Engineer: A glutamate beside a patch of leucines marks this site on DNA polymerase III subunit delta from Halobacteria.

The target sequence is: MTQVTLAVAKELLDAAEQRATEIDVPMCIAVVDDGANLVAFRRMDGGLLGSVSIAQEKAYTAVALEDTTEALAEAARPDASLHGIQSDDGGRFVIYGGGIPITDGDVDGGAVVGAVGASSGTVEEDITVAQAGVDAFDA

The starting nanobody, numbered sequentially along its chain, is: EVQLVESGGGLVQPGRSLTLSCAASGFTVYSYLMGWYRQAPGKQRELVAAIIKRMIFYADSVKGRFTISRDNAKNSIYLQMNSLRPEDTALYYCAAFRLKDPDKTYWGQGTQVTVSS

Analyst: That is the target's Glu66, met by the binder's Tyr30 and Lys53. The patch includes target Leu65, Leu72, Leu82 and Ile85. Every structure here, and every gain, loss or tie, is a computational estimate rather than a measurement.

Engineer: True or false: with L33V, predicted binding falls below that of the start.

Analyst: False; it improves, making this variant the current lead. Valine keeps this CDR1 position against target Leu82, while binder Leu99 gains contact with target Asp67. The smaller side chain may let the loops settle closer.

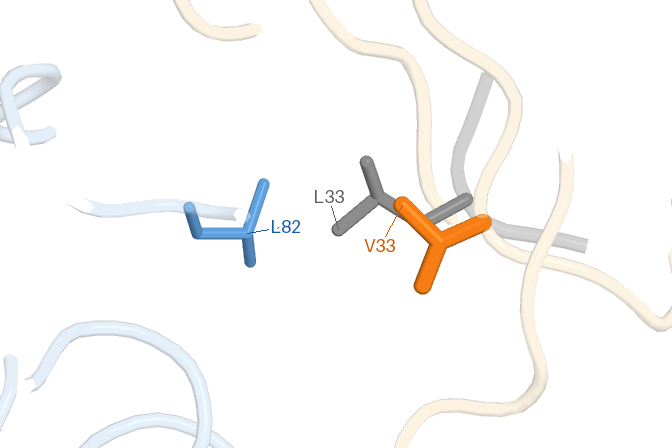
L33V beside target Leu82, with the old side chain gray, the new one orange and the target blue. The close-ups each come from a single predicted structure, whose polar contacts are dashed; some don't hold up in repeat predictions, and the text doesn't count them.

Engineer: Would K53S+R54N+K100Y be expected to raise or lower binding?

Analyst: Lower it sharply, with no reliable bound structure. In the current lead's CDR2, Lys53 forms a salt bridge with target Glu66, and Arg54 hydrogen-bonds to the target backbone at Asp34 and Ala64. Lys100 in CDR3 only grazes target Asp67. Losing the long, positive CDR2 side chains is a plausible cause.

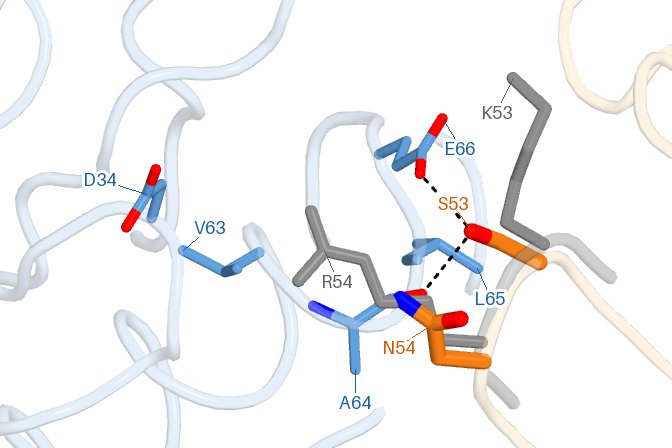
R54N and K53S near target Asp34, Ala64 and Glu66.

Engineer: Is complex formation favoured or disfavoured by Y30F+R54P+Y58W?

Analyst: Strongly disfavoured in the prediction, with the binder's placement uncertain. Phenylalanine lacks the hydroxyl that bonds to target Glu66, and proline restricts a backbone that pairs with target Ala64. Either could matter; binder Tyr58 has no steady contact to lose.

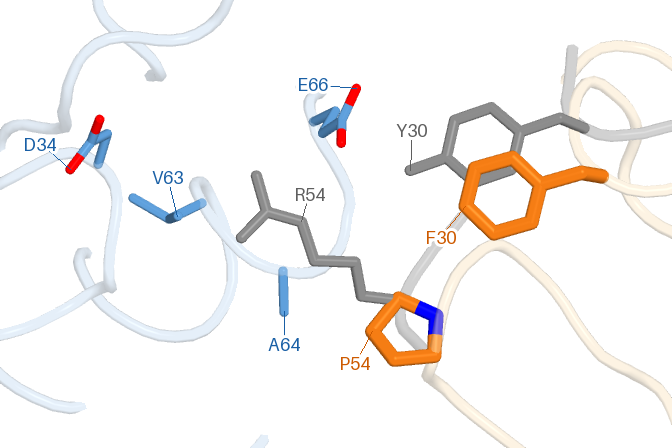
R54P and Y30F near target Asp34, Ala64 and Glu66.

Engineer: True or false: I52V+F57H weakens predicted binding.

Analyst: True, so the current lead stays. In CDR2, Val52 still touches target Leu65. His57 keeps phenylalanine's contact with target Ile85 but loses Leu72, and binder Met55 leaves target Thr61. Histidine seems to surrender hydrophobic contact without finding a polar partner.

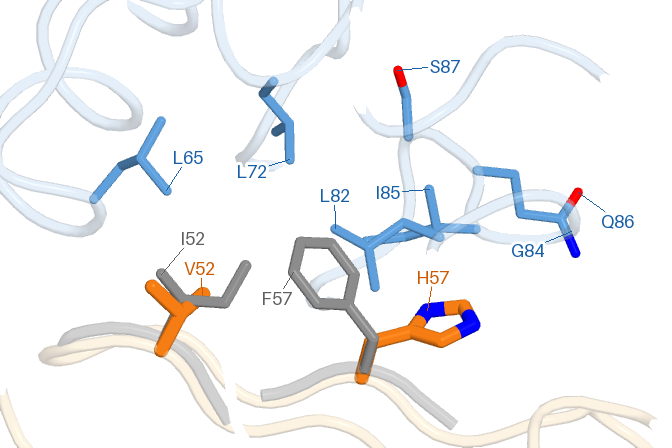
F57H and I52V near target Leu65, Leu72 and Ile85.

Engineer: Would I52V+F57H+F97H be expected to raise or lower binding?

Analyst: Raise it, most likely, and all three replacements carry forward. In CDR3, His97 trades phenylalanine's contact with target Leu82 for a hydrogen bond to Ser81. Binder Val52 stays on target Leu65, while binder His57 now hydrogen-bonds to the target's Asp88 and His83 backbone. Some contacts go, including those of framework Tyr37 with target Ser81 and framework Leu47 with target Leu82. Only F97H separates this variant from the previous one, so it makes the difference in this background, perhaps by letting His57 reach polar partners.

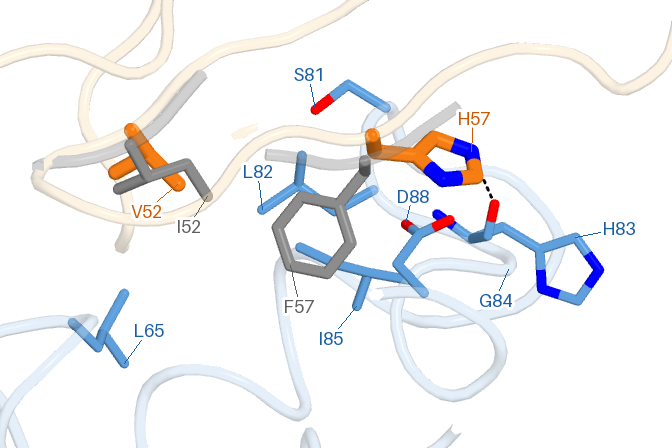
F57H and I52V near target Leu65, His83 and Asp88.

Engineer: Does V52Y+R54P favour or disfavour the complex?

Analyst: It is predicted to disfavour it heavily. Binder Tyr52 adds a hydrogen bond to target Asp67, but Pro54 loses arginine's bonds to target Asp34 and Ala64. The binder also loses the salt bridges that Lys53 and Arg54 both make to target Glu66 in the current lead. Those losses apparently outweigh the gain.

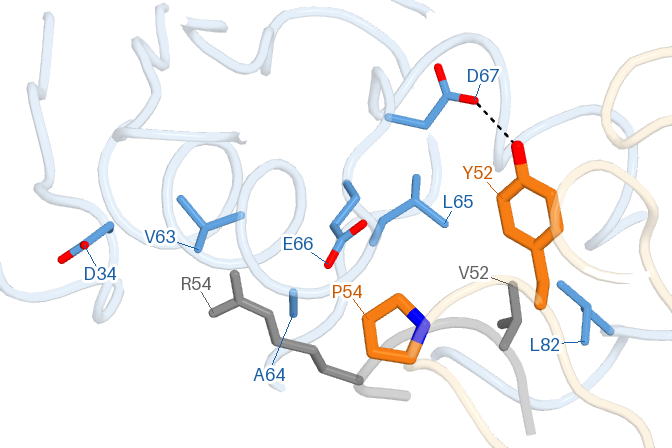
R54P and V52Y near target Ala64, Glu66 and Asp67.

Engineer: True or false: V52K+R54Q+D103E weakens predicted binding.

Analyst: True, greatly, and no dependable arrangement emerges. The variant puts a charge where valine meets target Leu65, removes one near target Glu66, and lengthens the CDR3 acid paired with target Arg77. Any of these could contribute.

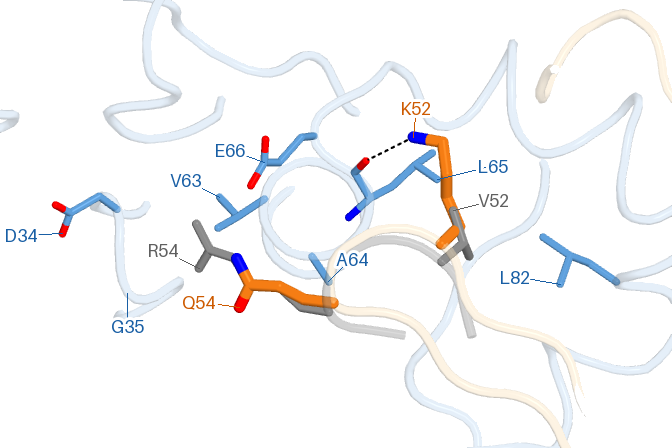
R54Q and V52K near target Asp34, Leu65 and Glu66.

Engineer: Would Y30R+K100R be expected to raise or lower binding?

Analyst: Raise it, most likely; this becomes the current lead. Binder Arg30 makes a salt bridge with target Glu66 where tyrosine offers a hydrogen bond and packing. Binder Arg100 keeps lysine's salt bridge to target Asp67 and contact with Ala71. Both suit this acidic stretch, but their contributions are not separated.

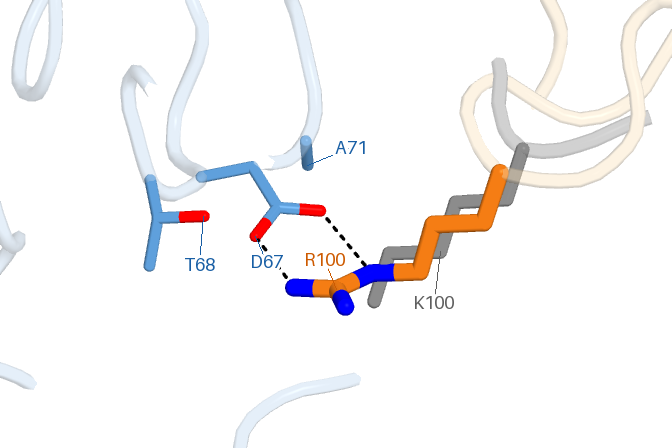
K100R beside target Asp67, Thr68 and Ala71.

Engineer: Is complex formation favoured or disfavoured by R54D?

Analyst: Disfavoured, as modelled. Aspartate loses arginine's bonds to target Asp34 and Ala64 and sets a negative charge beside Glu66, probably turning attraction into repulsion.

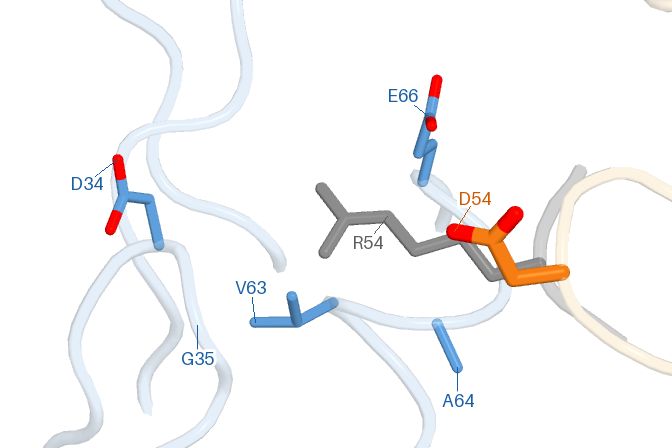
R54D near target Asp34, Ala64 and Glu66.

Engineer: True or false: with H57Y, predicted binding falls below the current lead's.

Analyst: True. Tyrosine still rests against target Gly84, Ile85 and Asp88, but histidine's hydrogen bonds to His83 and Asp88 disappear. That suggests a ring alone cannot stand in for them.

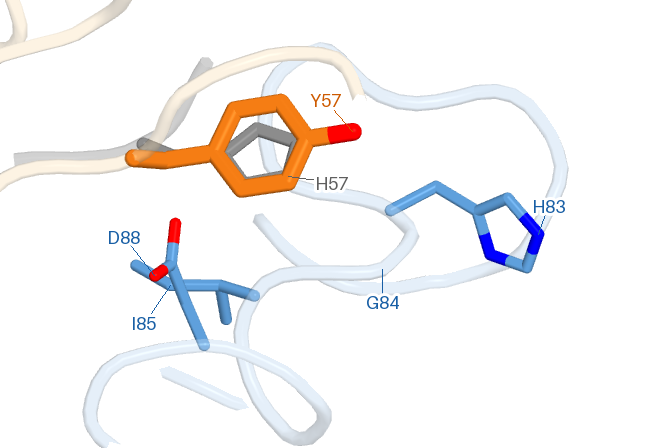
H57Y beside target His83, Gly84, Ile85 and Asp88.

Engineer: Would R54I+D103E be expected to raise or lower binding?

Analyst: Lower it by a wide margin. Binder Ile54 touches target Ala64 but makes none of arginine's polar bonds. Binder Glu103 keeps the salt bridge to target Arg77, while its neighbour Pro102 loses target Ala75.

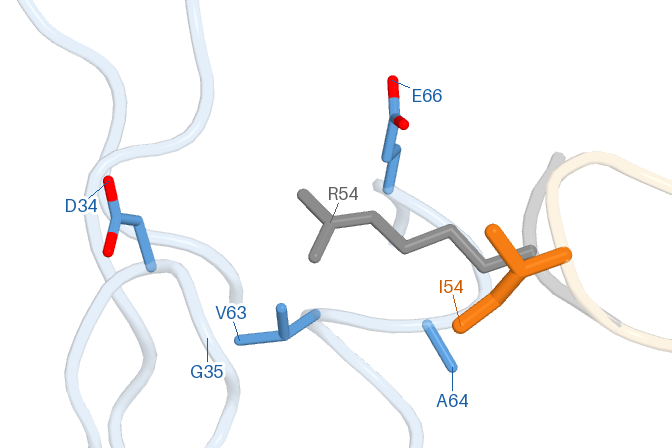
R54I near target Asp34, Ala64 and Glu66.

Engineer: Does R54L+M55V favour or disfavour the complex?

Analyst: It is computed to disfavour it. Binder Leu54 preserves the backbone bond to target Ala64 but loses Asp34 and Glu66. Binder Val55, shorter than methionine, retains target Ala64, Ile85 and Phe93 but misses Leu65. Both losses may count.

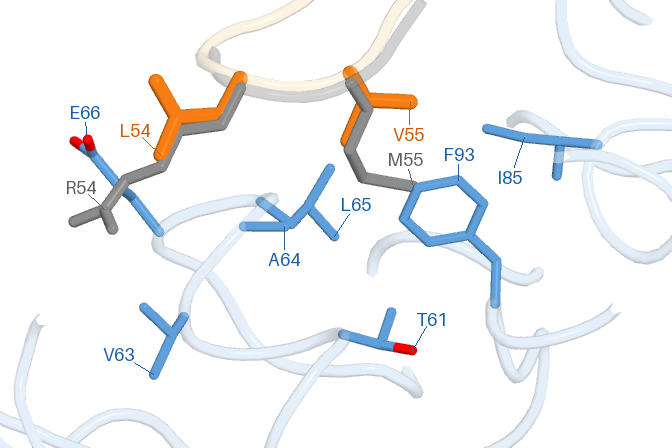
M55V and R54L near target Ala64, Leu65 and Phe93.

Engineer: True or false: R54Q+L99I weakens predicted binding.

Analyst: True. Binder Gln54 keeps the backbone bond to target Ala64, yet despite being polar it loses Asp34 and Glu66. In CDR3, Ile99 holds target Leu65 and Ala71 but drops Asp67 and Leu72, so its different branching may also cost something.

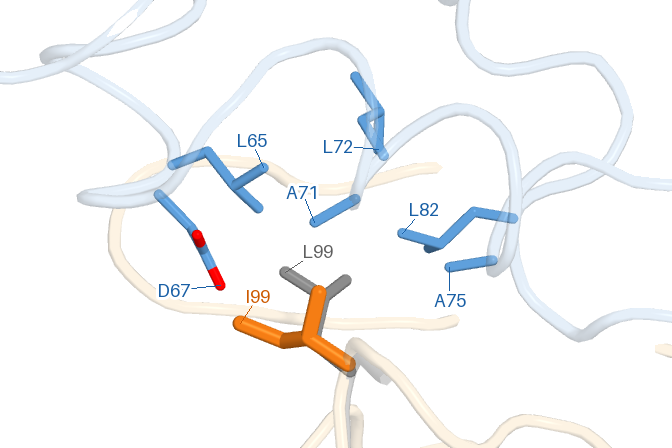
L99I among target Leu65, Asp67, Ala71 and Leu72.

Engineer: Would R54I alone be expected to raise or lower binding?

Analyst: Lower it, most likely. The polar bonds to target Asp34, Ala64 and Glu66 vanish, and a new contact between binder Val52 and target Leu82 apparently cannot compensate. The drop is smaller than with R54I+D103E, implying that D103E adds harm in that pairing, though the contacts don't clearly say why.

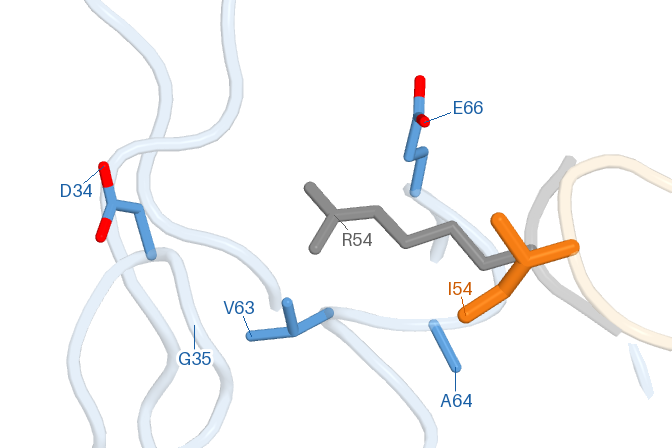
R54I beside target Asp34, Ala64 and Glu66.

Engineer: Is complex formation favoured or disfavoured by R30Y+Y32L+K104N?

Analyst: Neither; the prediction is about the same, and the current lead stays. Binder Tyr30 again hydrogen-bonds to target Glu66 in place of the salt bridge, and binder positions 32 and 104 make no lasting contact before or after. This hints that K100R matters more in the earlier pair, without isolating it.

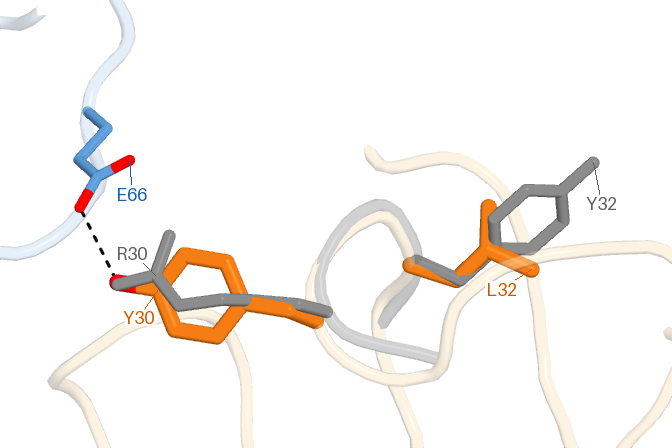
R30Y and Y32L with target Glu66.

Engineer: Which design comes out best overall?

Analyst: The one carrying Y30R+L33V+I52V+F57H+F97H+K100R. It is predicted to bind far better than the start, with moderate confidence in its interface.

Its sequence is: EVQLVESGGGLVQPGRSLTLSCAASGFTVRSYVMGWYRQAPGKQRELVAAIVKRMIHYADSVKGRFTISRDNAKNSIYLQMNSLRPEDTALYYCAAHRLRDPDKTYWGQGTQVTVSS

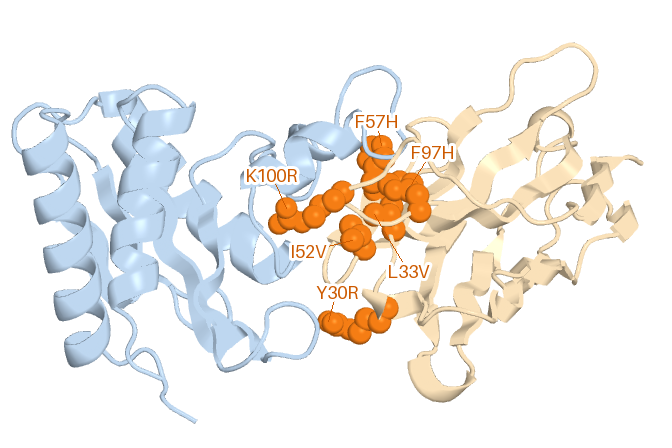
The final complex, target pale blue and binder pale orange, with side chains that differ from the start as orange spheres.

Engineer: What does this target want from a binder?

Analyst: The predictions favour positive side chains facing target Glu66 and Asp67: binder Lys53, Arg100 and, best supported, Arg54, which also bonds to the target backbone. Binder position 30 seems to accept arginine or tyrosine.

Over the target's leucine patch, they favour the binder's hydrophobic Val33, Val52, Met55 and Leu99. Along the target's stretch from Ser81 to Asp88, they favour hydrogen-bonding histidines at binder positions 57 and 97 together.

They argue against replacing binder Arg54, since every variant that does so fares worse, and against tyrosine at 57 or taking I52V+F57H without F97H. Binder Asp103, facing target Arg77, also appears best left alone.